The target is a DUF6891 domain-containing protein from Phycisphaerales.

Target sequence: MTKDHTTMTTPTTNTTPRSTPRMTPDEVRDAIRAAFRNLRGRGYFCRMNFTCCSTCAWYEVPEGRAGKVVFYHRQDAQHLAEDGCCMLGWSGDGQEICEALREAGLKVEWNGSSDTRIQVASH

Starting nanobody, numbered sequentially along the chain: EVQLVESGGGLVQPGGSLRLSCAASGGTSSDSNIGWFRQAPGKEREFVAAIDESRGSTAYADSVKGRFTISADNSKNTAYLQMNSLKPEDTAVYYCAKPRSNGSLDWGQGTLVTVSS

Backbone model:
Amino acid sequence: MTKDHTTMTTPTTNTTPRSTPRMTPDEVRDAIRAAFRNLRGRGYFCRMNFTCCSTCAWYEVPEGRAGKVVFYHRQDAQHLAEDGCCMLGWSGDGQEICEALREAGLKVEWNGSSDTRIQVASH
Amino acid sequence: EVQLVESGGGLVQPGGSLRLSCAASGGTSSDSNIGWFRQAPGKEREFVAAIDESRGSTAYADSVKGRFTISADNSKNTAYLQMNSLKPEDTAVYYCAKPRSNGSLDWGQGTLVTVSS
Repeated sequence: MTKDHTTMTTPTTNTTPRSTPRMTPDEVRDAIRAAFRNLRGRGYFCRMNFTCCSTCAWYEVPEGRAGKVVFYHRQDAQHLAEDGCCMLGWSGDGQEICEALREAGLKVEWNGSSDTRIQVASH
Repeated sequence: EVQLVESGGGLVQPGGSLRLSCAASGGTSSDSNIGWFRQAPGKEREFVAAIDESRGSTAYADSVKGRFTISADNSKNTAYLQMNSLKPEDTAVYYCAKPRSNGSLDWGQGTLVTVSS
């Protein structure tokens, strides 16, 4: 007497591309949070959803802190949700900031100029 | 190195209107944001309105929404603040500001707006 017992397991489907996992907008935001925690440990003023726009954000940075800053504002957060990309306002050491962002798993685009914002996204 | 020059301030009665201008010169227009702030006597400078020139996005302080309108003419590197339904509490020196590449603001010298009977 042979009894066939079929057990259905819920498959975890992680069979899509393996080289660089795509991050959701929420995962990009969480990676930014991790990078900001790292940069705060290096003396940076870091804020997420920091005011409505760049001009207001820079005005709200406390006196004496403007030399080492990284933030995105609420309009940037909307673009992250829609496009998966987030522009960061910054001051200080751009290479140091980019390295912290990459260590958190983000794709980082920056032309090396202090005149431009730094872009992060999923790979 | 961006120079900002405000104009258009003056004396106006309550309920009146003024249009402020902020002309930027001496730099390239790679930065997309320009804003207005004001400082009333005895008070701290406060945000009024800003426009992102590359995206056309605007932002306003709650105290001016519906009464003030910011706009820009990119061909002239000029931003405008149309101020309608003015109140005595709008009396202040109005400054325009533009983000620097290194994370601070360049400021104009200011233009005085007085709203009084």

All structures and binding effects described here are computed by a model rather than measured.

## Mutant 1: G103->F

G103, in the binder's CDR3, grazes target W58, A66, W90 and S91. Phenylalanine here is predicted to be deleterious, and the starting design remains the running best. The mutant cannot be placed reliably on the target, perhaps because a rigid ring is hard to fit where there was no side chain.

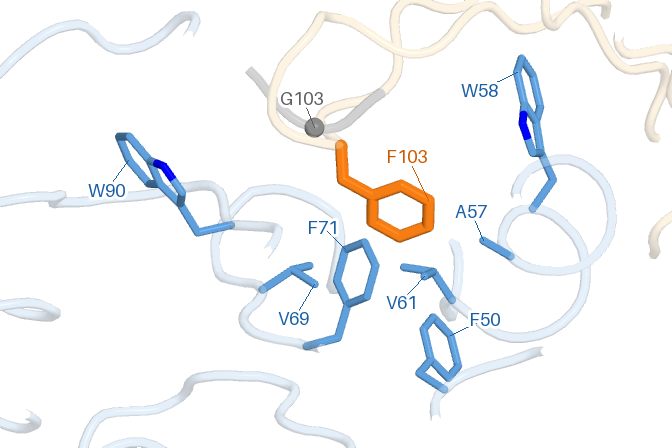
G103->F near target W58, V61 and W90, with the old side chain in gray, the new one in orange and target residues in blue. Only one of the repeated predictions is pictured each time, with dashes for its possible hydrogen bonds; the text counts only contacts that most of the models share.

## Mutant 2: G103->K

The same glycine becomes lysine. Predicted binding is stronger, and this mutant becomes the running best. K103 only brushes target W58 and A66, while binder R55 no longer sits close to the like-charged target R117. Relief of that repulsion may help, but the lysine's own contacts do not explain the gain.

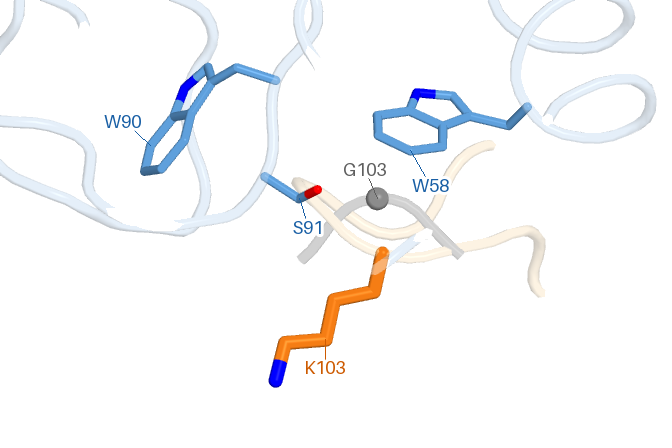
G103->K beside target W58, W90 and S91.

## Mutant 3: D31->T + N33->D + L105->F

In CDR1, D31 hydrogen-bonds to target S54, and N33 rests on that serine while hydrogen-bonding to target T55. In CDR3, L105 lies against target T55, W58 and Y59. The combination gives a large predicted loss and is dropped. No dependable binding mode emerges, and the three effects cannot be separated.

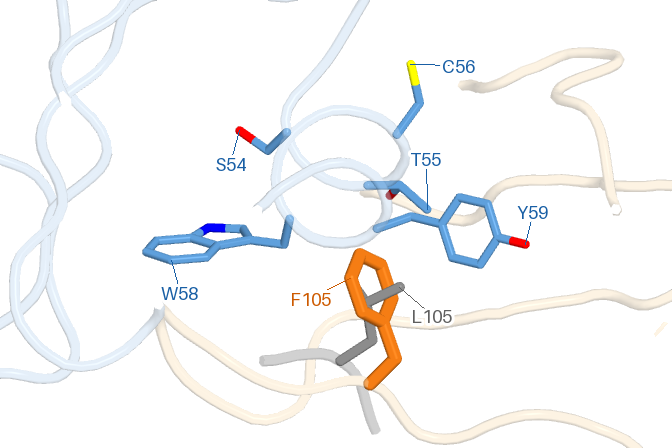
L105->F with target T55, W58 and Y59.

## Mutant 4: N102->R + K103->N + L105->V

Within CDR3, N102 contacts target W90, S91 and S114, K103 skims target W58 and A66, and L105 covers target T55, W58 and Y59. Predicted binding is much weaker, so the running best stands. The modelled complex is uncertain; the shorter valine may cover the aromatic rings less well, though either other substitution could be responsible.

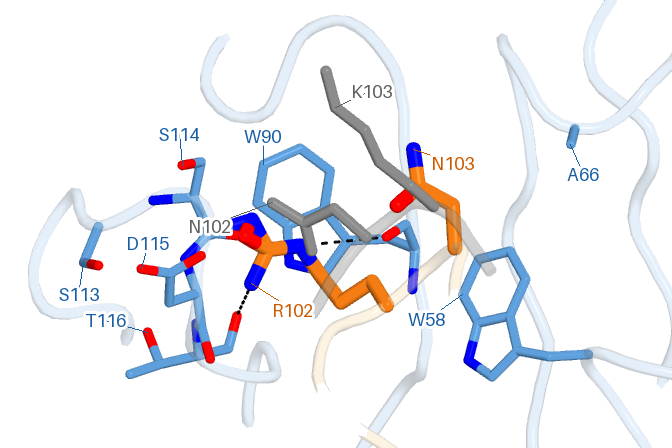
N102->R + K103->N near target W58, A66, W90 and S114.

## Mutant 5: L105->P

L105, which lies against target T55, W58 and Y59, now changes alone. Proline is predicted to be strongly deleterious and is not kept. The binder finds no convincing placement. Proline offers less hydrophobic reach and lacks a backbone NH, so it probably disturbs both the packing and the loop's shape.

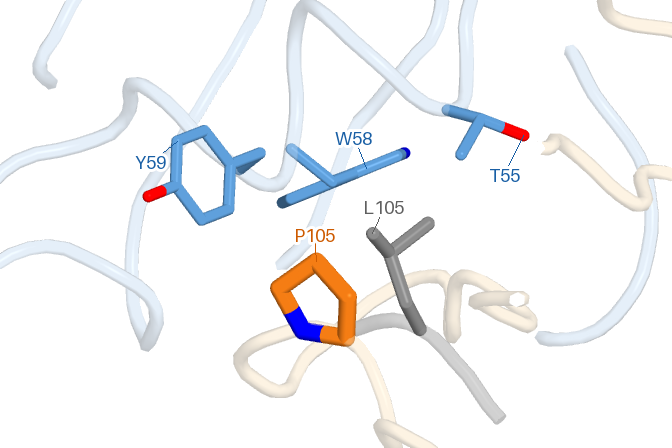
L105->P opposite target T55, W58 and Y59.

## Mutant 6: P99->S

P99 in CDR3 rests against target S54 and W58. Serine is predicted to be neutral, leaving the running best unchanged. S99 keeps both neighbours and adds target T55, while binder D31 loses its hydrogen bond to target S54. These changes may offset each other, and the proline ring appears dispensable.

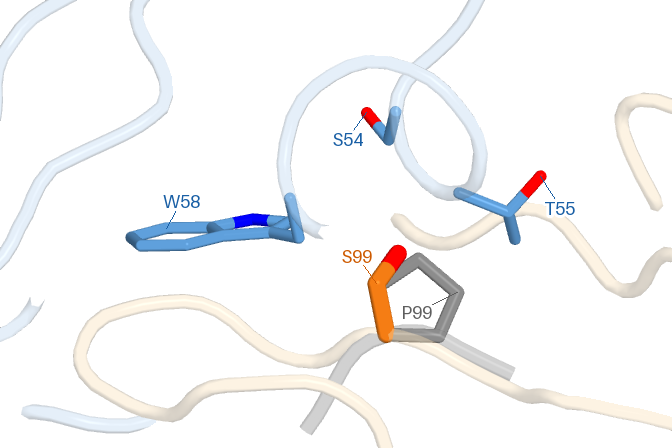
P99->S alongside target S54, T55 and W58.

## Mutant 7: S101->P

S101 in CDR3 leans on target D115. With proline, predicted binding is about the same, and the substitution is not retained. P101 meets the same aspartate, which suggests that the ring finds nothing new in this arrangement.

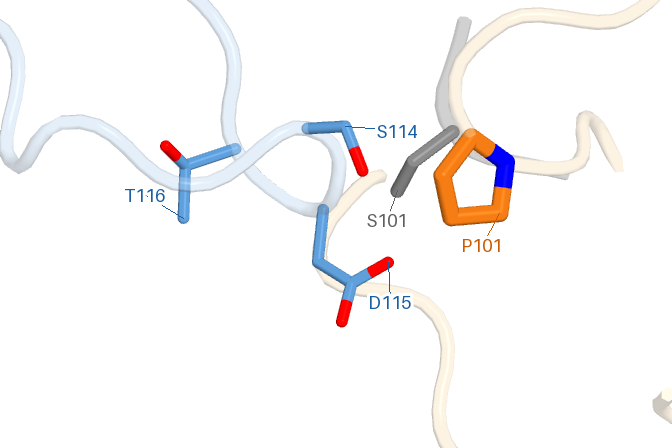
S101->P next to target S114, D115 and T116.

## Mutant 8: G35->N

G35 in CDR1 makes only slight contact with target T55. Asparagine brings a predicted loss, so glycine stays. There is no trustworthy complex to inspect, but a side chain here could crowd that threonine or the binder's own neighbouring residues.

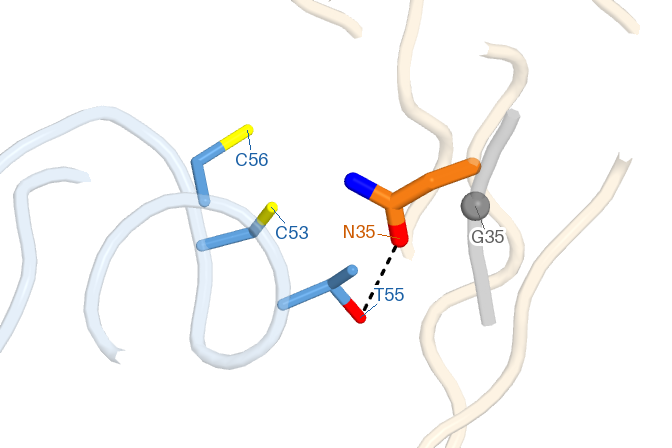
G35->N near target C53, T55 and C56.

## Mutant 9: S30->R + R55->K + A59->L

S30 in CDR1 hydrogen-bonds to the backbone of target D115 and contacts T116 beside it. In CDR2, R55 hydrogen-bonds to target H79 and forms a salt bridge with target D83, while A59 sits on target C52. Predicted binding is weaker, and the set is discarded. The binder's position is unresolved. Added bulk at 30 or 59, or lysine's shorter reach at 55, could each contribute.

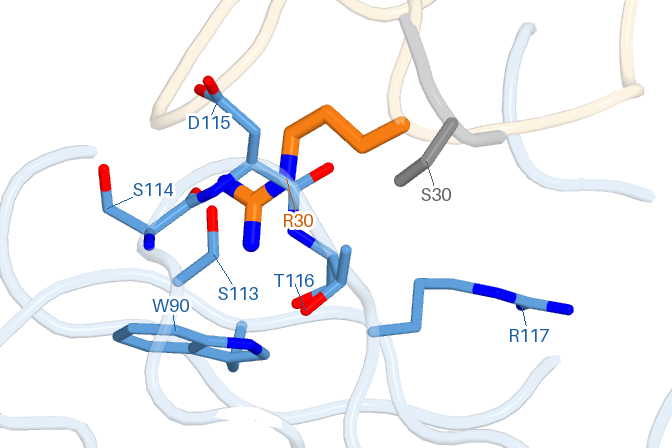
S30->R near target D115, T116 and R117, with the mutant laid onto the earlier design's pose.

## Mutant 10: N102->H

Binder N102 lies against target W90, S91 and S114. Histidine makes no appreciable difference to predicted binding and is not carried forward. H102 retains only target S91. Binder S101 gains a hydrogen bond to the backbone of target S114, but binder R45 stops packing against target Y59, plausibly an even trade.

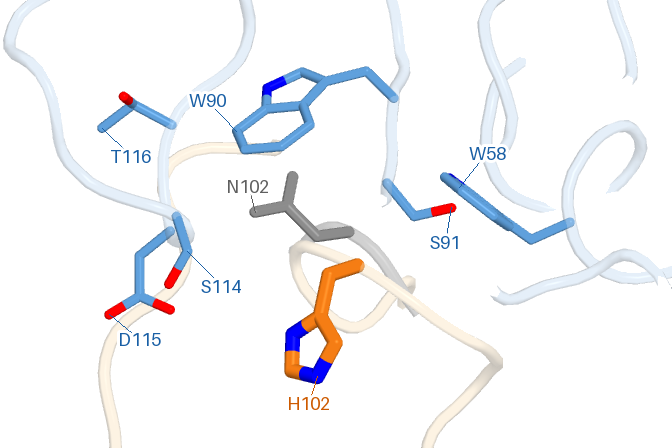
N102->H among target W90, S91 and S114.

## Mutant 11: P99->S + N102->K + L105->F

In CDR3, P99 touches target S54 and W58, N102 meets target W90, S91 and S114, and L105 covers target T55, W58 and Y59. Together the substitutions are predicted to be beneficial, and all three enter the running best.

The binder shifts on the target. S99 has no persistent contact, K102 lies along target W58 and W90 and hydrogen-bonds to the target backbone at W90 and S114, and F105 presses against target W58 and Y59. Binder A50 and A59 gain contacts with target T55 and C53, respectively, and K103 hydrogen-bonds to the backbone of target W58, while binder D31 and N33 lose contacts. Aromatic packing and lysine bonds to backbone carbonyls may outweigh the looser CDR1, but no single substitution can be credited.

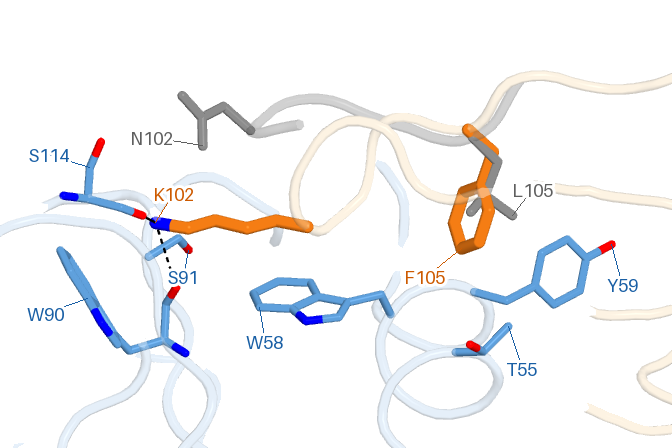
N102->K + L105->F with target W58, Y59, W90 and S114, the old binder laid onto the new pose.

## Mutant 12: S101->P

Binder S101 now only grazes target D115. Proline yields a predicted gain and joins the running best. P101 rests on target W58 and binder S99 picks up target T55, although binder K102 leaves that tryptophan and binder N33 and R45 lose hydrogen bonds to target T55 and Y59, respectively. Proline rings pack well against aromatic faces, and the shifted binder probably offers this substitution a partner it lacked in mutant 7.

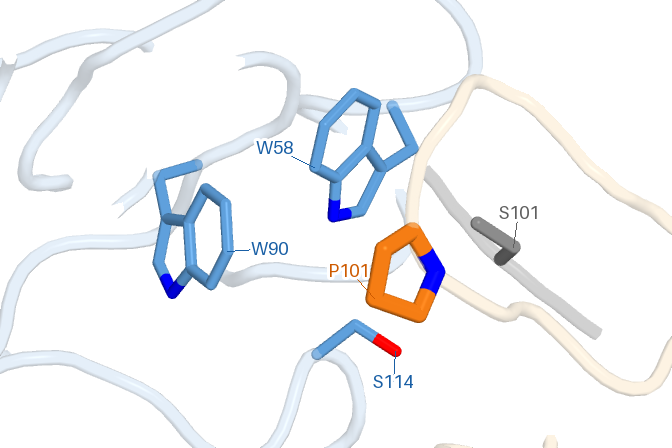
S101->P near target W58, W90 and S114, with the old binder laid onto the new pose.

## Mutant 13: N33->D + A50->T + S57->N

Binder N33 lightly touches target S54 and T55. In CDR2, A50 sits against target T55, and S57 skims target Q75 and H79. Predicted binding is far weaker, and the running best is unchanged.

D33 hydrogen-bonds to the backbone of target S54, T50 contacts target C53, and N57 hydrogen-bonds to target Q75. Binder R45 regains its bond to target Y59, while the backbone of binder T58 loses its bond to target Q75. These contacts do not account for so large a loss, though partly burying a charge at 33 may be costly.

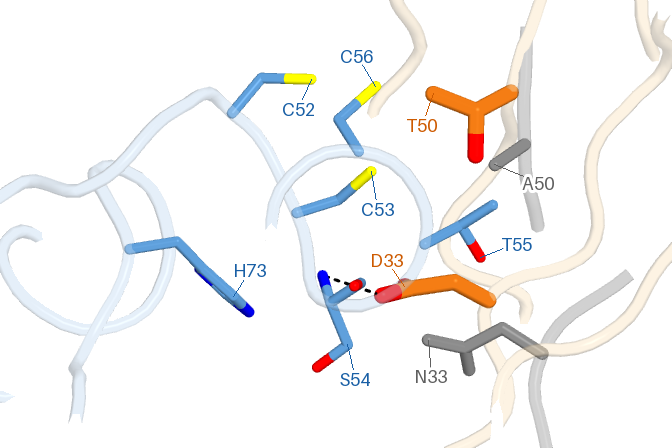
N33->D + A50->T beside target C53, S54 and T55.

## Mutant 14: D31->T

Binder D31 now sits at the fringe of target D115 and T116. Threonine is predicted to be beneficial and is carried forward. T31 has no lasting target contact, but binder D52 now lies against target C53 and hydrogen-bonds to the backbone and side chain of target S54. The effect seems indirect: removing a negative charge near target D115 may let CDR2 settle closer.

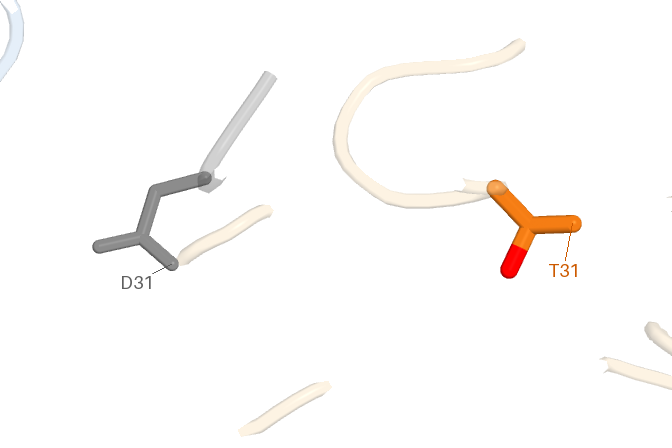
D31->T with the old binder laid onto the new pose and no target residue close enough to be drawn.

## Mutant 15: N33->Y + S57->H + S99->V

Binder N33 brushes target S54 and T55, while binder S57 and S99 hydrogen-bond to target Q75 and T55, respectively. The result is a predicted loss, and none of the substitutions is kept. Y33 contacts target S54, H57 meets target H79, and V99 lies against target T55 and W58. The serines' hydrogen bonds are gone, and the new packing apparently does not repay them.

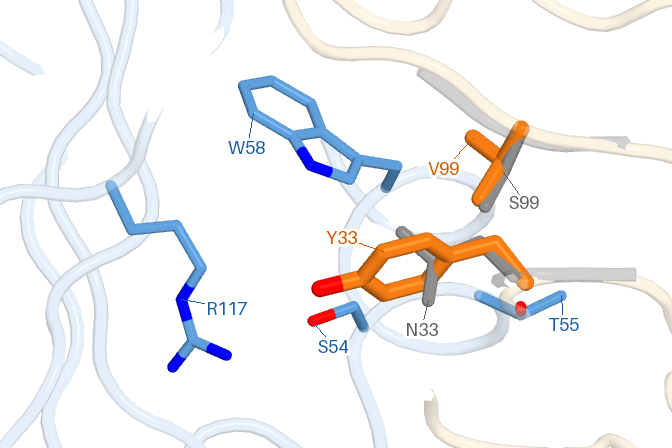
S99->V + N33->Y around target S54, T55 and W58.

## Mutant 16: E53->R

E53 in CDR2 forms a salt bridge with target R117 and a hydrogen bond with target S54. Reversing its charge is predicted to be highly deleterious, so glutamate stays. R53 finds no stable partner, binder D52 loses its hold on target C53 and S54, and binder R55 hydrogen-bonds to target H79 but comes close to target R117. Trading attraction for repulsion near that target arginine is the likely cause.

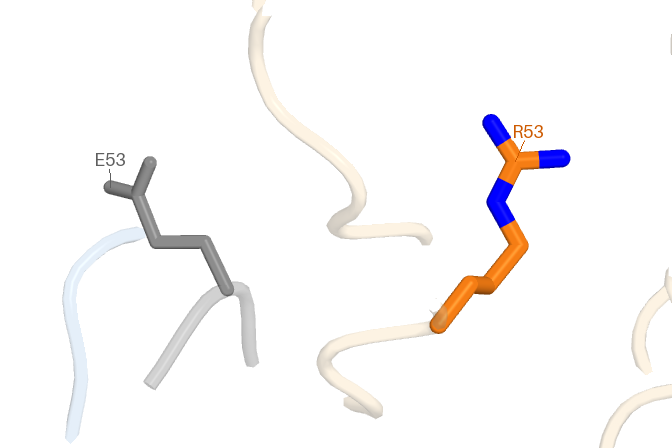
E53->R with the old binder laid onto the new pose; no target residue is near enough to be drawn.

## Mutant 17: N33->S

Binder N33, in glancing contact with target S54 and T55, becomes serine. A large predicted loss follows, and the running best stands. S33 hydrogen-bonds to target T55, yet binder D52 loses its contacts with target C53 and S54. Asparagine may matter more for supporting CDR2 than for touching the target.

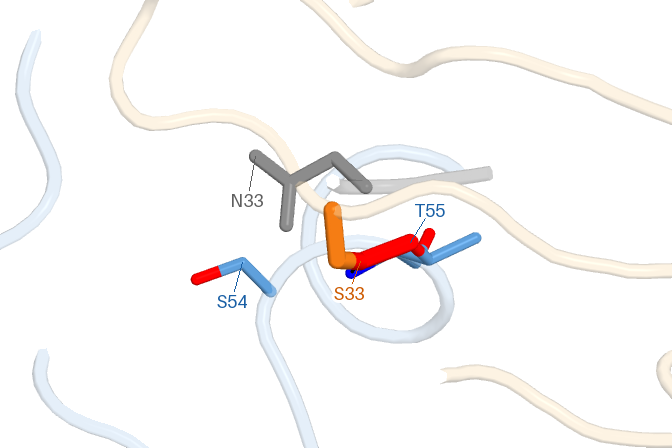
N33->S beside target S54 and T55.

## Mutant 18: N33->F

The same asparagine, at the edge of target S54 and T55, becomes phenylalanine. Predicted binding is much weaker, and N33 is retained. No reliable complex is obtained. Since every mutant altered here fares worse, alone or in combination, the site probably suits asparagine's particular size and neutral amide.

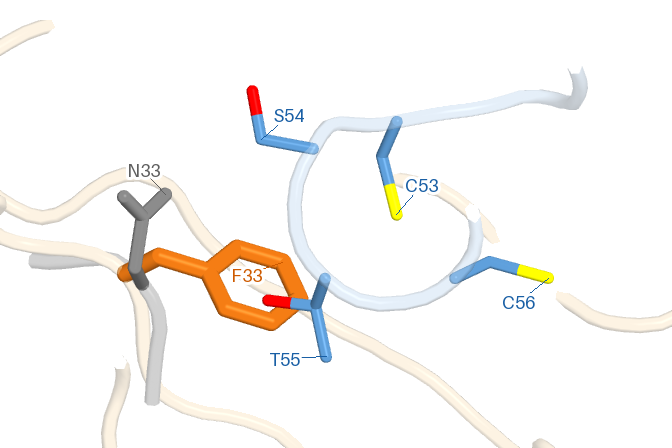
N33->F near target C53, S54 and T55, with the mutant laid onto the earlier design's pose.

## Mutant 19: E53->L + S99->R + K103->Y

Binder E53 pairs with target R117 and S54, and S99 hydrogen-bonds to target T55. K103 now runs along target W58, E63 and A66 and hydrogen-bonds to the target backbone at Y59 and V61. The set is predicted to be strongly deleterious and is dropped. The binding mode is too uncertain to read, but each substitution replaces a side chain engaged in polar bonds, so all may contribute.

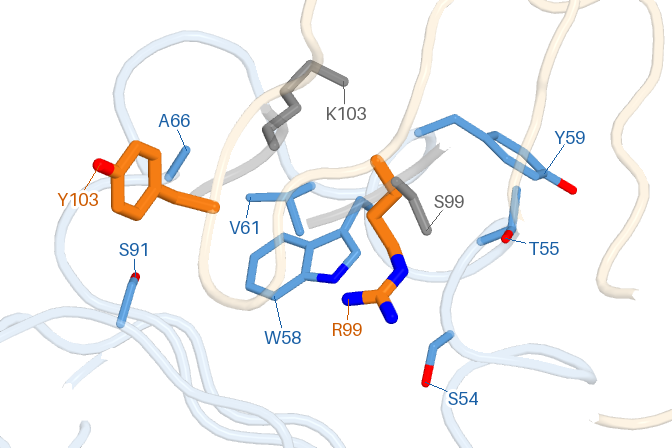
K103->Y + S99->R among target T55, W58, Y59, V61 and A66.

## The final design

The overall best is mutant 14, carrying D31->T + P99->S + S101->P + N102->K + G103->K + L105->F. Its predicted binding is far stronger than that of the starting design, and its interface is modelled with confidence.

Final sequence: EVQLVESGGGLVQPGGSLRLSCAASGGTSSTSNIGWFRQAPGKEREFVAAIDESRGSTAYADSVKGRFTISADNSKNTAYLQMNSLKPEDTAVYYCAKSRPKKSFDWGQGTLVTVSS

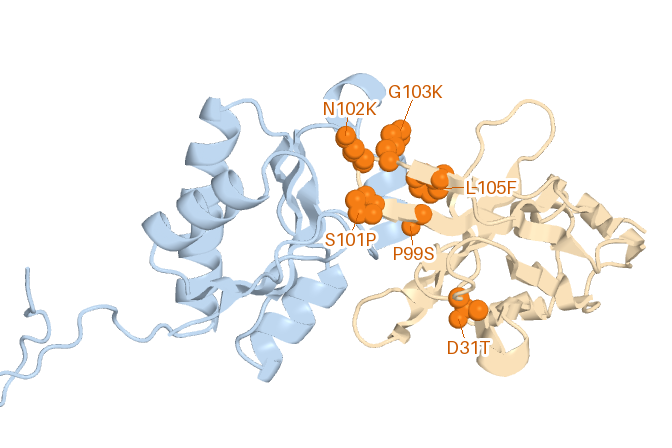
The whole final complex, with the target in pale blue, the binder in pale orange and side chains that differ from the start as orange spheres.

## What this target wants from a binder

The predictions favor rings against target W58 and Y59, supplied by P101 and F105 in CDR3 and by framework F37 and W107. They also favor a flexible lysine at binder 103, which can lie along the tryptophan and reach the target backbone. Binder F47 and the small A50 and A59 cover the target patch of C52, C53, T55 and C56, with binder S99 adding a hydrogen bond to the threonine.

In CDR2 the favored chemistry is polar. Binder D52 and E53 hydrogen-bond to target S54, E53 pairs with target R117, and R55 pairs with target D83. Binder S54 bonds to target D76, and binder S57 and the T58 backbone to target Q75. In CDR1, the predictions prefer threonine to aspartate at 31, and keep asparagine at 33 and glycine at 35 despite their slight contacts.

They argue against a positive charge at binder 53, an aromatic residue at 103, proline at 105 and any of the replacements tried at 33. An added hydrogen bond does not ensure a predicted gain, and a neutral substitution can be worth trying again once the binder has shifted.